Designing a nanobody against a plasmid stabilization protein

The target is a plasmid stabilization protein from the Bacteroidota/Chlorobiota group, or possibly one domain of it. The binding site spans a strand near its N terminus, the helices that follow and a short loop between them, and it mixes hydrophobic and charged side chains.

Target sequence: MYSIEVKKSALKELAQITLPYSRKIVEAIDNLATNPRPEGVKKLKGEEAFRIRVADYRIIYTIEDVIKIVEVQRIRHRKDAYKG

Starting nanobody: EVQLVESGGGLVQPGGSLRLSCAASGRPLKDIIDGWYRQAPGKGRELVAGINTGLGQTGYADSVKGRFTISRDNAKNTLYLQMNSLRPEDTAVYYCAFTPIEEEEDSYVLRFYWGQGTLVTVSS

Here is the predicted structure of the unmutated complex.
Amino acid sequence: MYSIEVKKSALKELAQITLPYSRKIVEAIDNLATNPRPEGVKKLKGEEAFRIRVADYRIIYTIEDVIKIVEVQRIRHRKDAYKG
Amino acid sequence: EVQLVESGGGLVQPGGSLRLSCAASGRPLKDIIDGWYRQAPGKGRELVAGINTGLGQTGYADSVKGRFTISRDNAKNTLYLQMNSLRPEDTAVYYCAFTPIEEEEDSYVLRFYWGQGTLVTVSS
């Protein structure tokens, strides 16, 4: 069982996402506690991070297996991905 | 330790009303996004209603919009679901879900609490 942590900036992003998508994102994050590498996960190149998708959102997170922590780094809408 | 106690379920005739309550005990909670879910027999669990305190927003599944109202009493740490104009297809076990946050030095710890479920049966 992993502990779930969220960077303060990522929590602010989550708080601005409208329902129902914000609850679906929280559900997906909760599932990472028992399965930090679910089906469909992608390991990002150039960054020690993983990405999962929930609807049009991407959740970027890190895994520390030794101390069993998942930390959500950022939550981005697909449209924001090409802004840089 | 946090415990969630749901109440207010039962048997009701079509067109009737019920009010579900979900009281969180143990310690004060600062929640960001809470919700009510339901699960009908043989089906997946679905979000029925949510409340986002950061935006001051409530949201509803299309199937219940206009009939259900979610609310929260922060002083009592209690989440409510007012269900009006109930239909047989609303029959399900209803679960509350709380997502409290705890501030750490550089991050927040998210906790995930689910109620035990309360059965709502809408039948003549």

Residues are numbered sequentially along each chain, not by an antibody scheme, and all mutations are in the nanobody. Every structure and outcome here comes from computer prediction, and none has been measured experimentally.

The first trial changes glutamate 103 to glycine in CDR3, where Glu103 lies against the target's Lys8 and forms a salt bridge with it. The modelled interface deteriorates, and the starting design stays. Glycine makes no lasting contact. New hydrogen bonds form elsewhere in the loop but apparently cannot replace the charge pair.

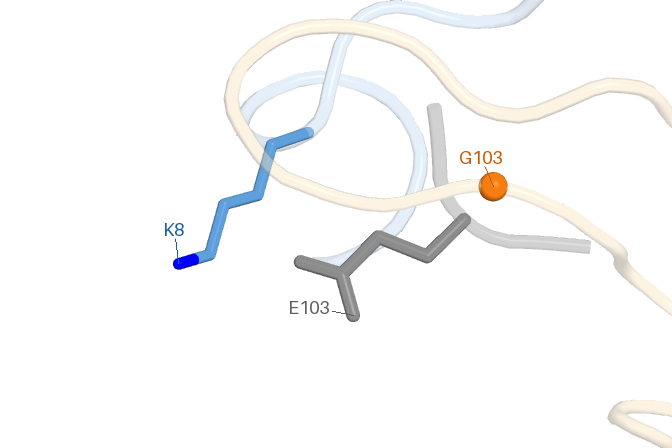
Glutamate 103 to glycine beside the target's Lys8, with the old side chain in gray, the new residue in orange and the target in blue. Each close-up shows one of several predicted models, with close polar atoms joined by dashes; the text counts only contacts that most of the models share.

Trial 2 changes asparagine 52 to tyrosine in CDR2. Asn52 hydrogen bonds to the target's backbone at Ala15 and Ile17 and touches its Leu19. The mutation is predicted to weaken binding and is dropped. The variant cannot be placed reliably on the target, perhaps because the ring needs more room than this spot offers.

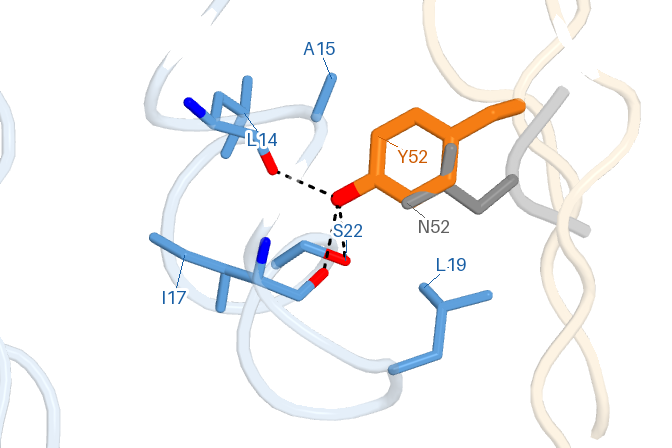
Asparagine 52 to tyrosine near the target's Ala15, Ile17 and Leu19.

Trial 3 changes glutamate 105 to glycine in CDR3. Glu105 uses its backbone to hydrogen bond to the target's Lys8. The modelled interface improves, making this the best design so far. The backbone bond survives, and the binder's Ser107 switches its hydrogen bond from the target's Glu5 to Glu71. Extra flexibility, or less charge in an acidic loop, may help the loop settle.

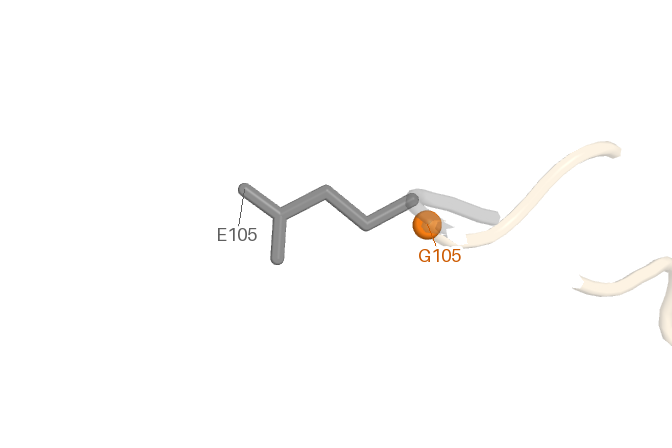
Glutamate 105 to glycine, with no target residue close enough to be drawn.

Trial 4 combines glutamine 57 to asparagine in CDR2 with threonine 99 to isoleucine and phenylalanine 112 to histidine in CDR3. Gln57 touches the target's Thr18 and Leu19, bonding to the latter's backbone. Thr99 hydrogen bonds to the target's Arg23 and touches Val26, while Phe112 rests on its Ile4, Val26, Ile29 and Asp30. The combination is predicted to be severely damaging and is discarded. No dependable binding position emerges, and no single mutation can be blamed.

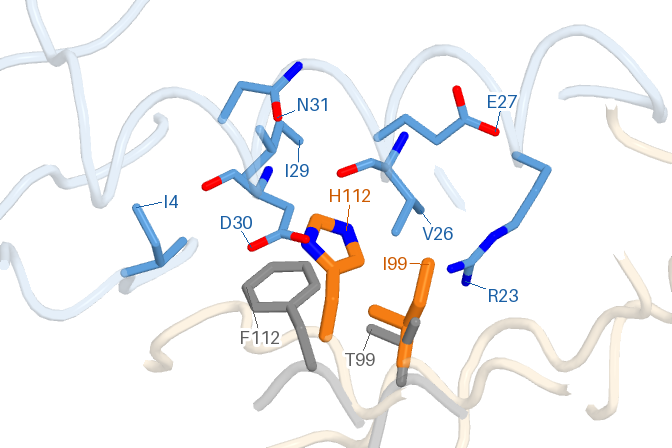
Phenylalanine 112 to histidine and threonine 99 to isoleucine, overlaid on the earlier design's pose near the target's Ile4, Arg23, Val26 and Asp30.

Trial 5 changes glutamate 103 to aspartate, shortening the side chain that pairs with the target's Lys8. The mutation is predicted to be tolerated, with no clear gain, so glutamate stays. Aspartate keeps the salt bridge but loses the packing. Taken with the glycine result, this suggests that charge matters more here than length.

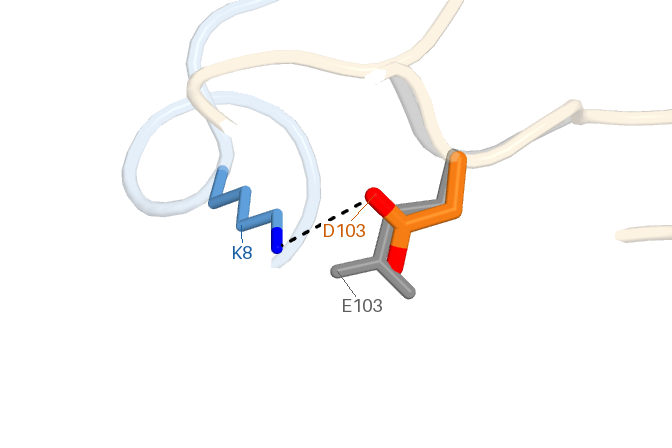
Glutamate 103 to aspartate beside the target's Lys8.

Trial 6 changes isoleucine 33 to aspartate in CDR1. Ile33 sits against the target's Leu14, Ser22 and Arg23, with a backbone hydrogen bond to Arg23. The variant is expected to be a weaker binder and is set aside. Aspartate still contacts Arg23 and hydrogen bonds to Ser22, but leaves Leu14. A charged group is probably a poor substitute on this partly hydrophobic surface.

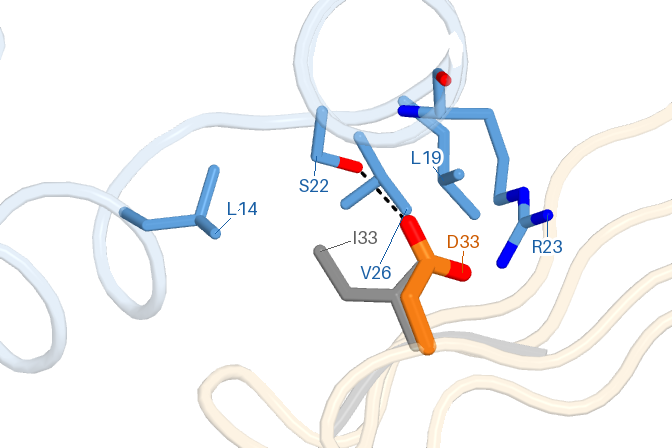
Isoleucine 33 to aspartate near the target's Leu14, Ser22 and Arg23.

Trial 7 combines isoleucine 32 to phenylalanine in CDR1 with leucine 55 to serine and glutamine 57 to asparagine in CDR2. Ile32 touches the target's Leu11 and Leu14, Leu55 its Gln16 and Thr18, and Gln57 its Thr18 and Leu19. Together the mutations are predicted to strengthen binding, and all three are carried forward. Phe32 spreads across the target's Leu11, Leu14, Ala15 and Val26, while Ser55 loses steady contact and Asn57 only grazes Leu19. The binder's Asp106 also gains a salt bridge with the target's Lys7. Fuller hydrophobic coverage is a plausible cause, though this trial cannot separate the contributions.

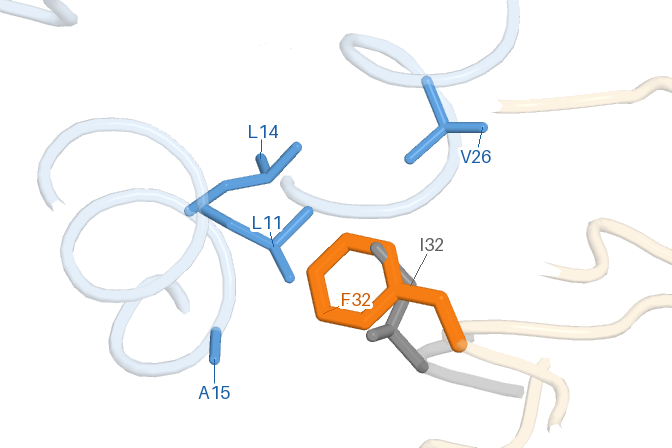
Isoleucine 32 to phenylalanine among the target's Leu11, Leu14, Ala15 and Val26.

Trial 8 combines glycine 59 to valine in CDR2 with alanine 97 to tyrosine and valine 109 to tyrosine in CDR3. Gly59 brushes the target's Leu19, Ala97 brushes its Arg23, and Val109 lies against its Glu5. The modelled interface deteriorates sharply, and none is kept. The variant's position on the target is uncertain. All three mutations add bulk, so crowding is possible, but its source is unclear.

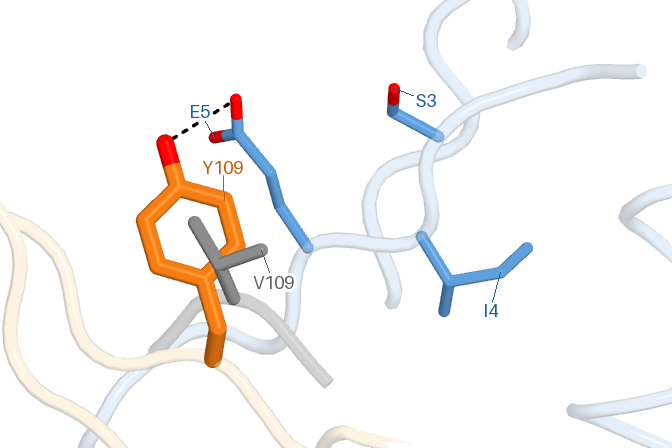
Valine 109 to tyrosine beside the target's Ser3, Ile4 and Glu5.

Trial 9 tests phenylalanine 112 to histidine alone, replacing the ring that covers the target's Ile4, Val26, Ile29 and Asp30. This is predicted to weaken binding, so Phe112 stays. Histidine touches the target's Asp30 and hydrogen bonds to Arg23, while the binder's Thr99 loses its own bond to that arginine. The polar ring leaves the hydrophobic residues, which likely explains the loss.

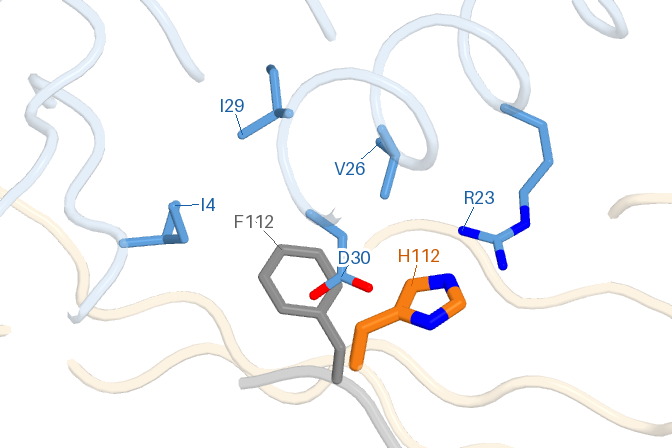
Phenylalanine 112 to histidine near the target's Ile4, Arg23, Val26, Ile29 and Asp30.

Trial 10 changes phenylalanine 32 to glycine, removing the ring that lies on the target's Leu11, Leu14, Ala15 and Val26. The result is expected to be a weaker binder and is not kept. Glycine holds no steady contact, and the binder's Glu103 loses its salt bridge. The binder's Ile33 and Ile101 reach the target's Leu14 and Leu11 respectively, but seem unable to stand in for the ring.

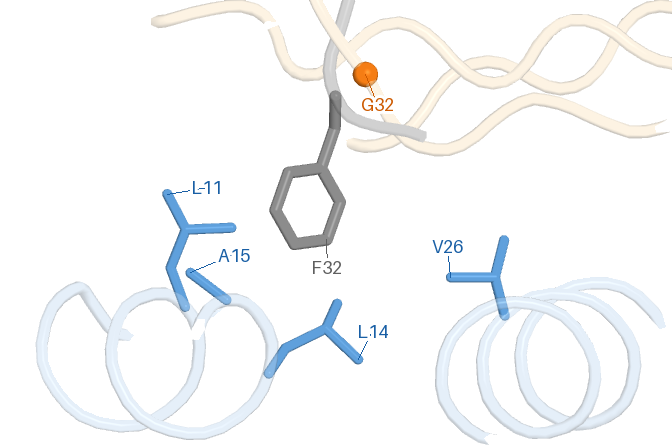
Phenylalanine 32 to glycine near the target's Leu11, Leu14, Ala15 and Val26.

Trial 11 changes glycine 59 to proline, at a position in only faint contact with the target's Leu19. The mutation is predicted to be highly damaging, and glycine stays. Proline does pack against Leu19, but the binder's Tyr37, Leu47 and Thr99 lose contacts with the target's Glu27, Pro20 and Arg23 respectively. Adding a side chain here may push the surrounding interface out of place.

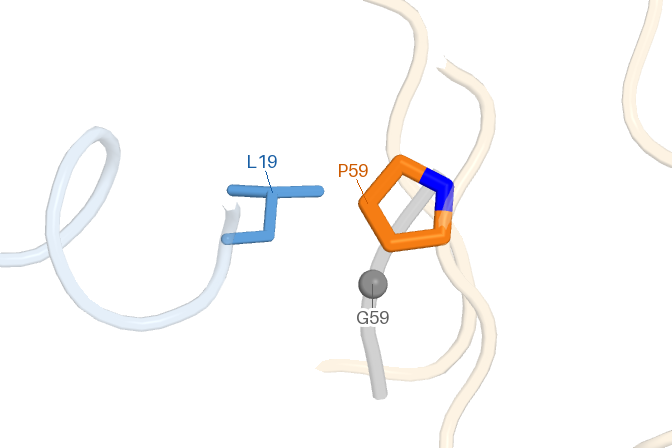
Glycine 59 to proline beside the target's Leu19.

Trial 12 changes aspartate 106 to serine in CDR3. Asp106 forms a salt bridge with the target's Lys7 and a backbone hydrogen bond with Lys8, and sits near its Glu71. The variant is expected to be a stronger binder and becomes the best design so far. Serine keeps the backbone bond and gives up the salt bridge. Relieving the repulsion from Glu71 probably outweighs that loss.

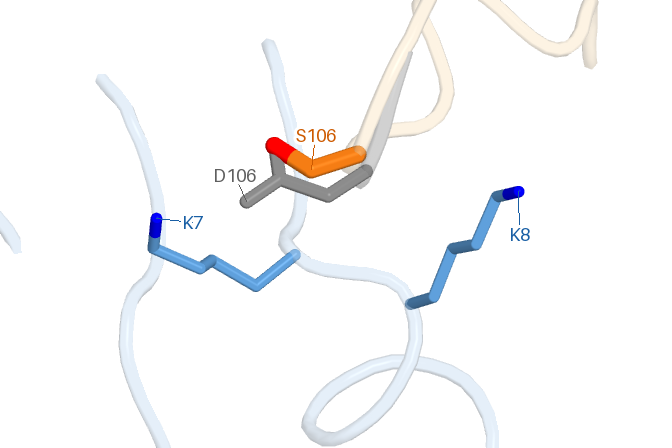
Aspartate 106 to serine near the target's Lys7 and Lys8.

Trial 13 changes phenylalanine 32 to isoleucine, restoring the starting residue on the patch formed by the target's Leu11, Leu14, Ala15 and Val26. The modelled interface deteriorates greatly, so Phe32 stays. Isoleucine reaches only Leu11, and the framework residues Leu47 and Trp114 lose contacts with the target's Lys24 and Asp30. This isolates the value of phenylalanine, whose broad ring appears to cover the patch as neither smaller residue can.

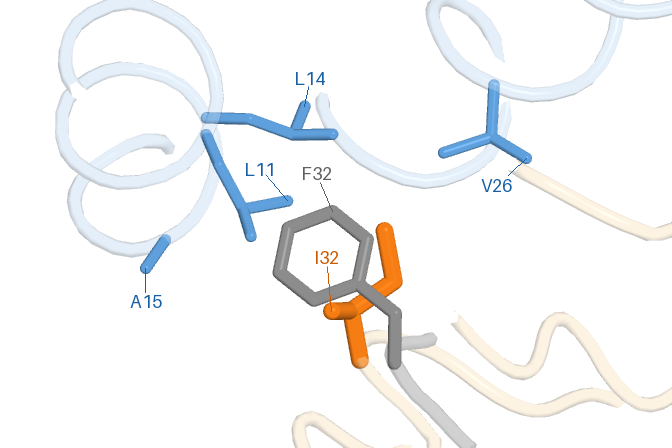
Phenylalanine 32 to isoleucine among the target's Leu11, Leu14, Ala15 and Val26.

Trial 14 changes tyrosine 108 to glutamine in CDR3. Tyr108 pairs its backbone with the target's Val6 and rests on Lys8 and Leu11. The mutation is predicted to weaken binding substantially and is dropped. Glutamine keeps those contacts, so they do not explain the result. However, the binder's Glu103 loses the target's Lys8 and Phe32 loses its Val26, hinting that the tyrosine ring helps hold nearby residues in place.

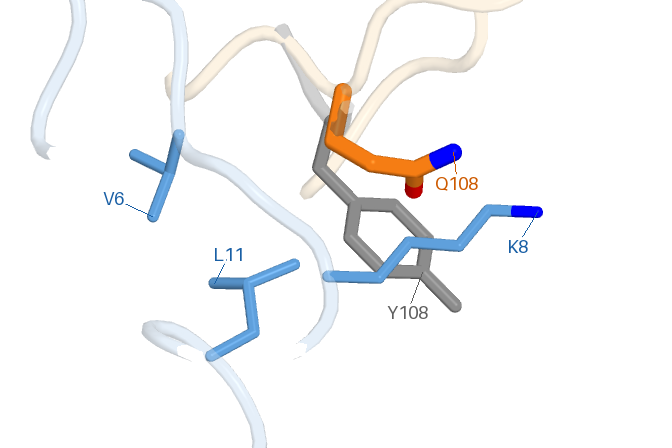
Tyrosine 108 to glutamine beside the target's Val6, Lys8 and Leu11.

Trial 15 changes glycine 59 to arginine. Gly59 now lightly touches the target's Leu19 and Pro20. The variant is expected to be a far weaker binder and is discarded. It finds no well-defined position on the target. As with proline, the likely problem is too little room for a side chain.

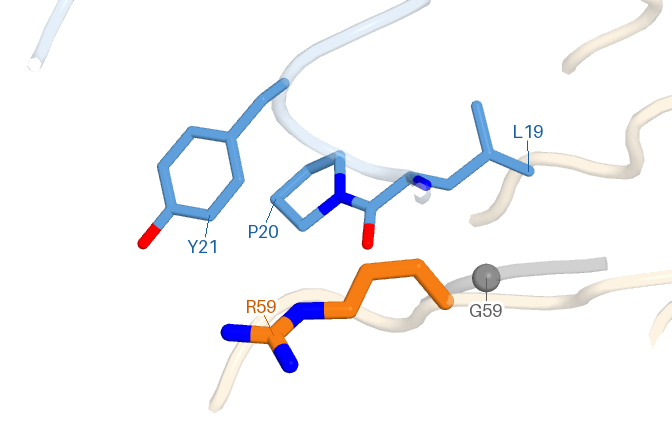
Glycine 59 to arginine near the target's Leu19, Pro20 and Tyr21.

Trial 16 changes asparagine 52 to lysine. At this stage Asn52 only skims the target's Ala15 and Leu19. The mutation is predicted to be very damaging, and Asn52 stays. Lysine hydrogen bonds to the target's backbone at Ala15 and Ile17 and packs against Leu19, but the binder's Ile33, Leu47 and Trp114 lose contacts. Like tyrosine, it may be too large to fit without shifting the nanobody.

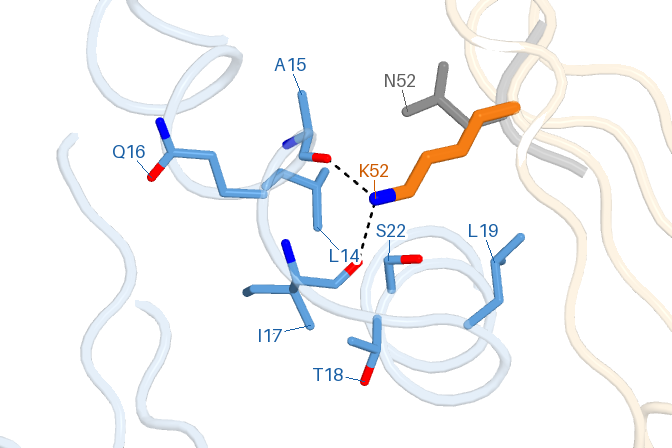
Asparagine 52 to lysine near the target's Ala15, Ile17 and Leu19.

The overall best design comes from trial 12 and carries isoleucine 32 to phenylalanine, leucine 55 to serine, glutamine 57 to asparagine, glutamate 105 to glycine and aspartate 106 to serine. It is expected to be a much stronger binder than the starting design, although its predicted interface is only moderately confident.

Final nanobody: EVQLVESGGGLVQPGGSLRLSCAASGRPLKDFIDGWYRQAPGKGRELVAGINTGSGNTGYADSVKGRFTISRDNAKNTLYLQMNSLRPEDTAVYYCAFTPIEEEGSSYVLRFYWGQGTLVTVSS

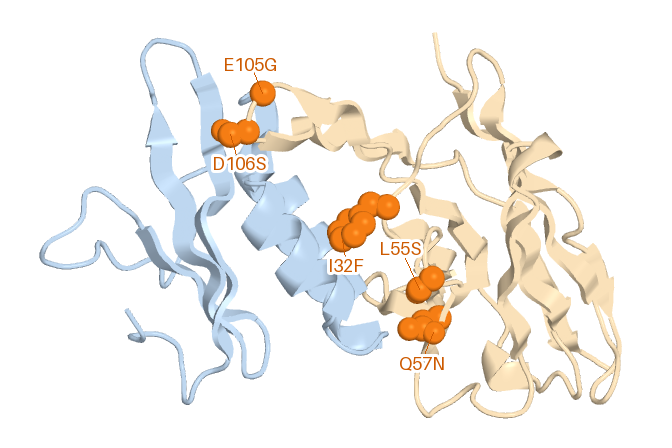
The whole final complex, with the target in pale blue, the binder in pale orange and the side chains that differ from the start as orange spheres.

The predictions favor a binder that covers this target's hydrophobic surface with aromatic rings: Phe32 over the target's Leu11, Leu14, Ala15 and Val26, Phe112 over its Ile4, Val26 and Ile29, and Tyr108 against its Lys8 and Leu11. At binder position 33 they prefer isoleucine to aspartate. The favored design also pairs the backbone of Ser106, Tyr108 and Leu110 with the target's Lys8, Val6 and Ile4, and hydrogen bonds to the target's Arg23 through Tyr37 and Thr99, though no trial isolates these contacts.

In CDR3, the predictions favor an acidic side chain at position 103, facing the target's Lys8, and small neutral residues at 105 and 106. They argue against polar replacements for the aromatic rings, large side chains at binder position 52, and replacing Gly59, even when the substitution adds a local contact.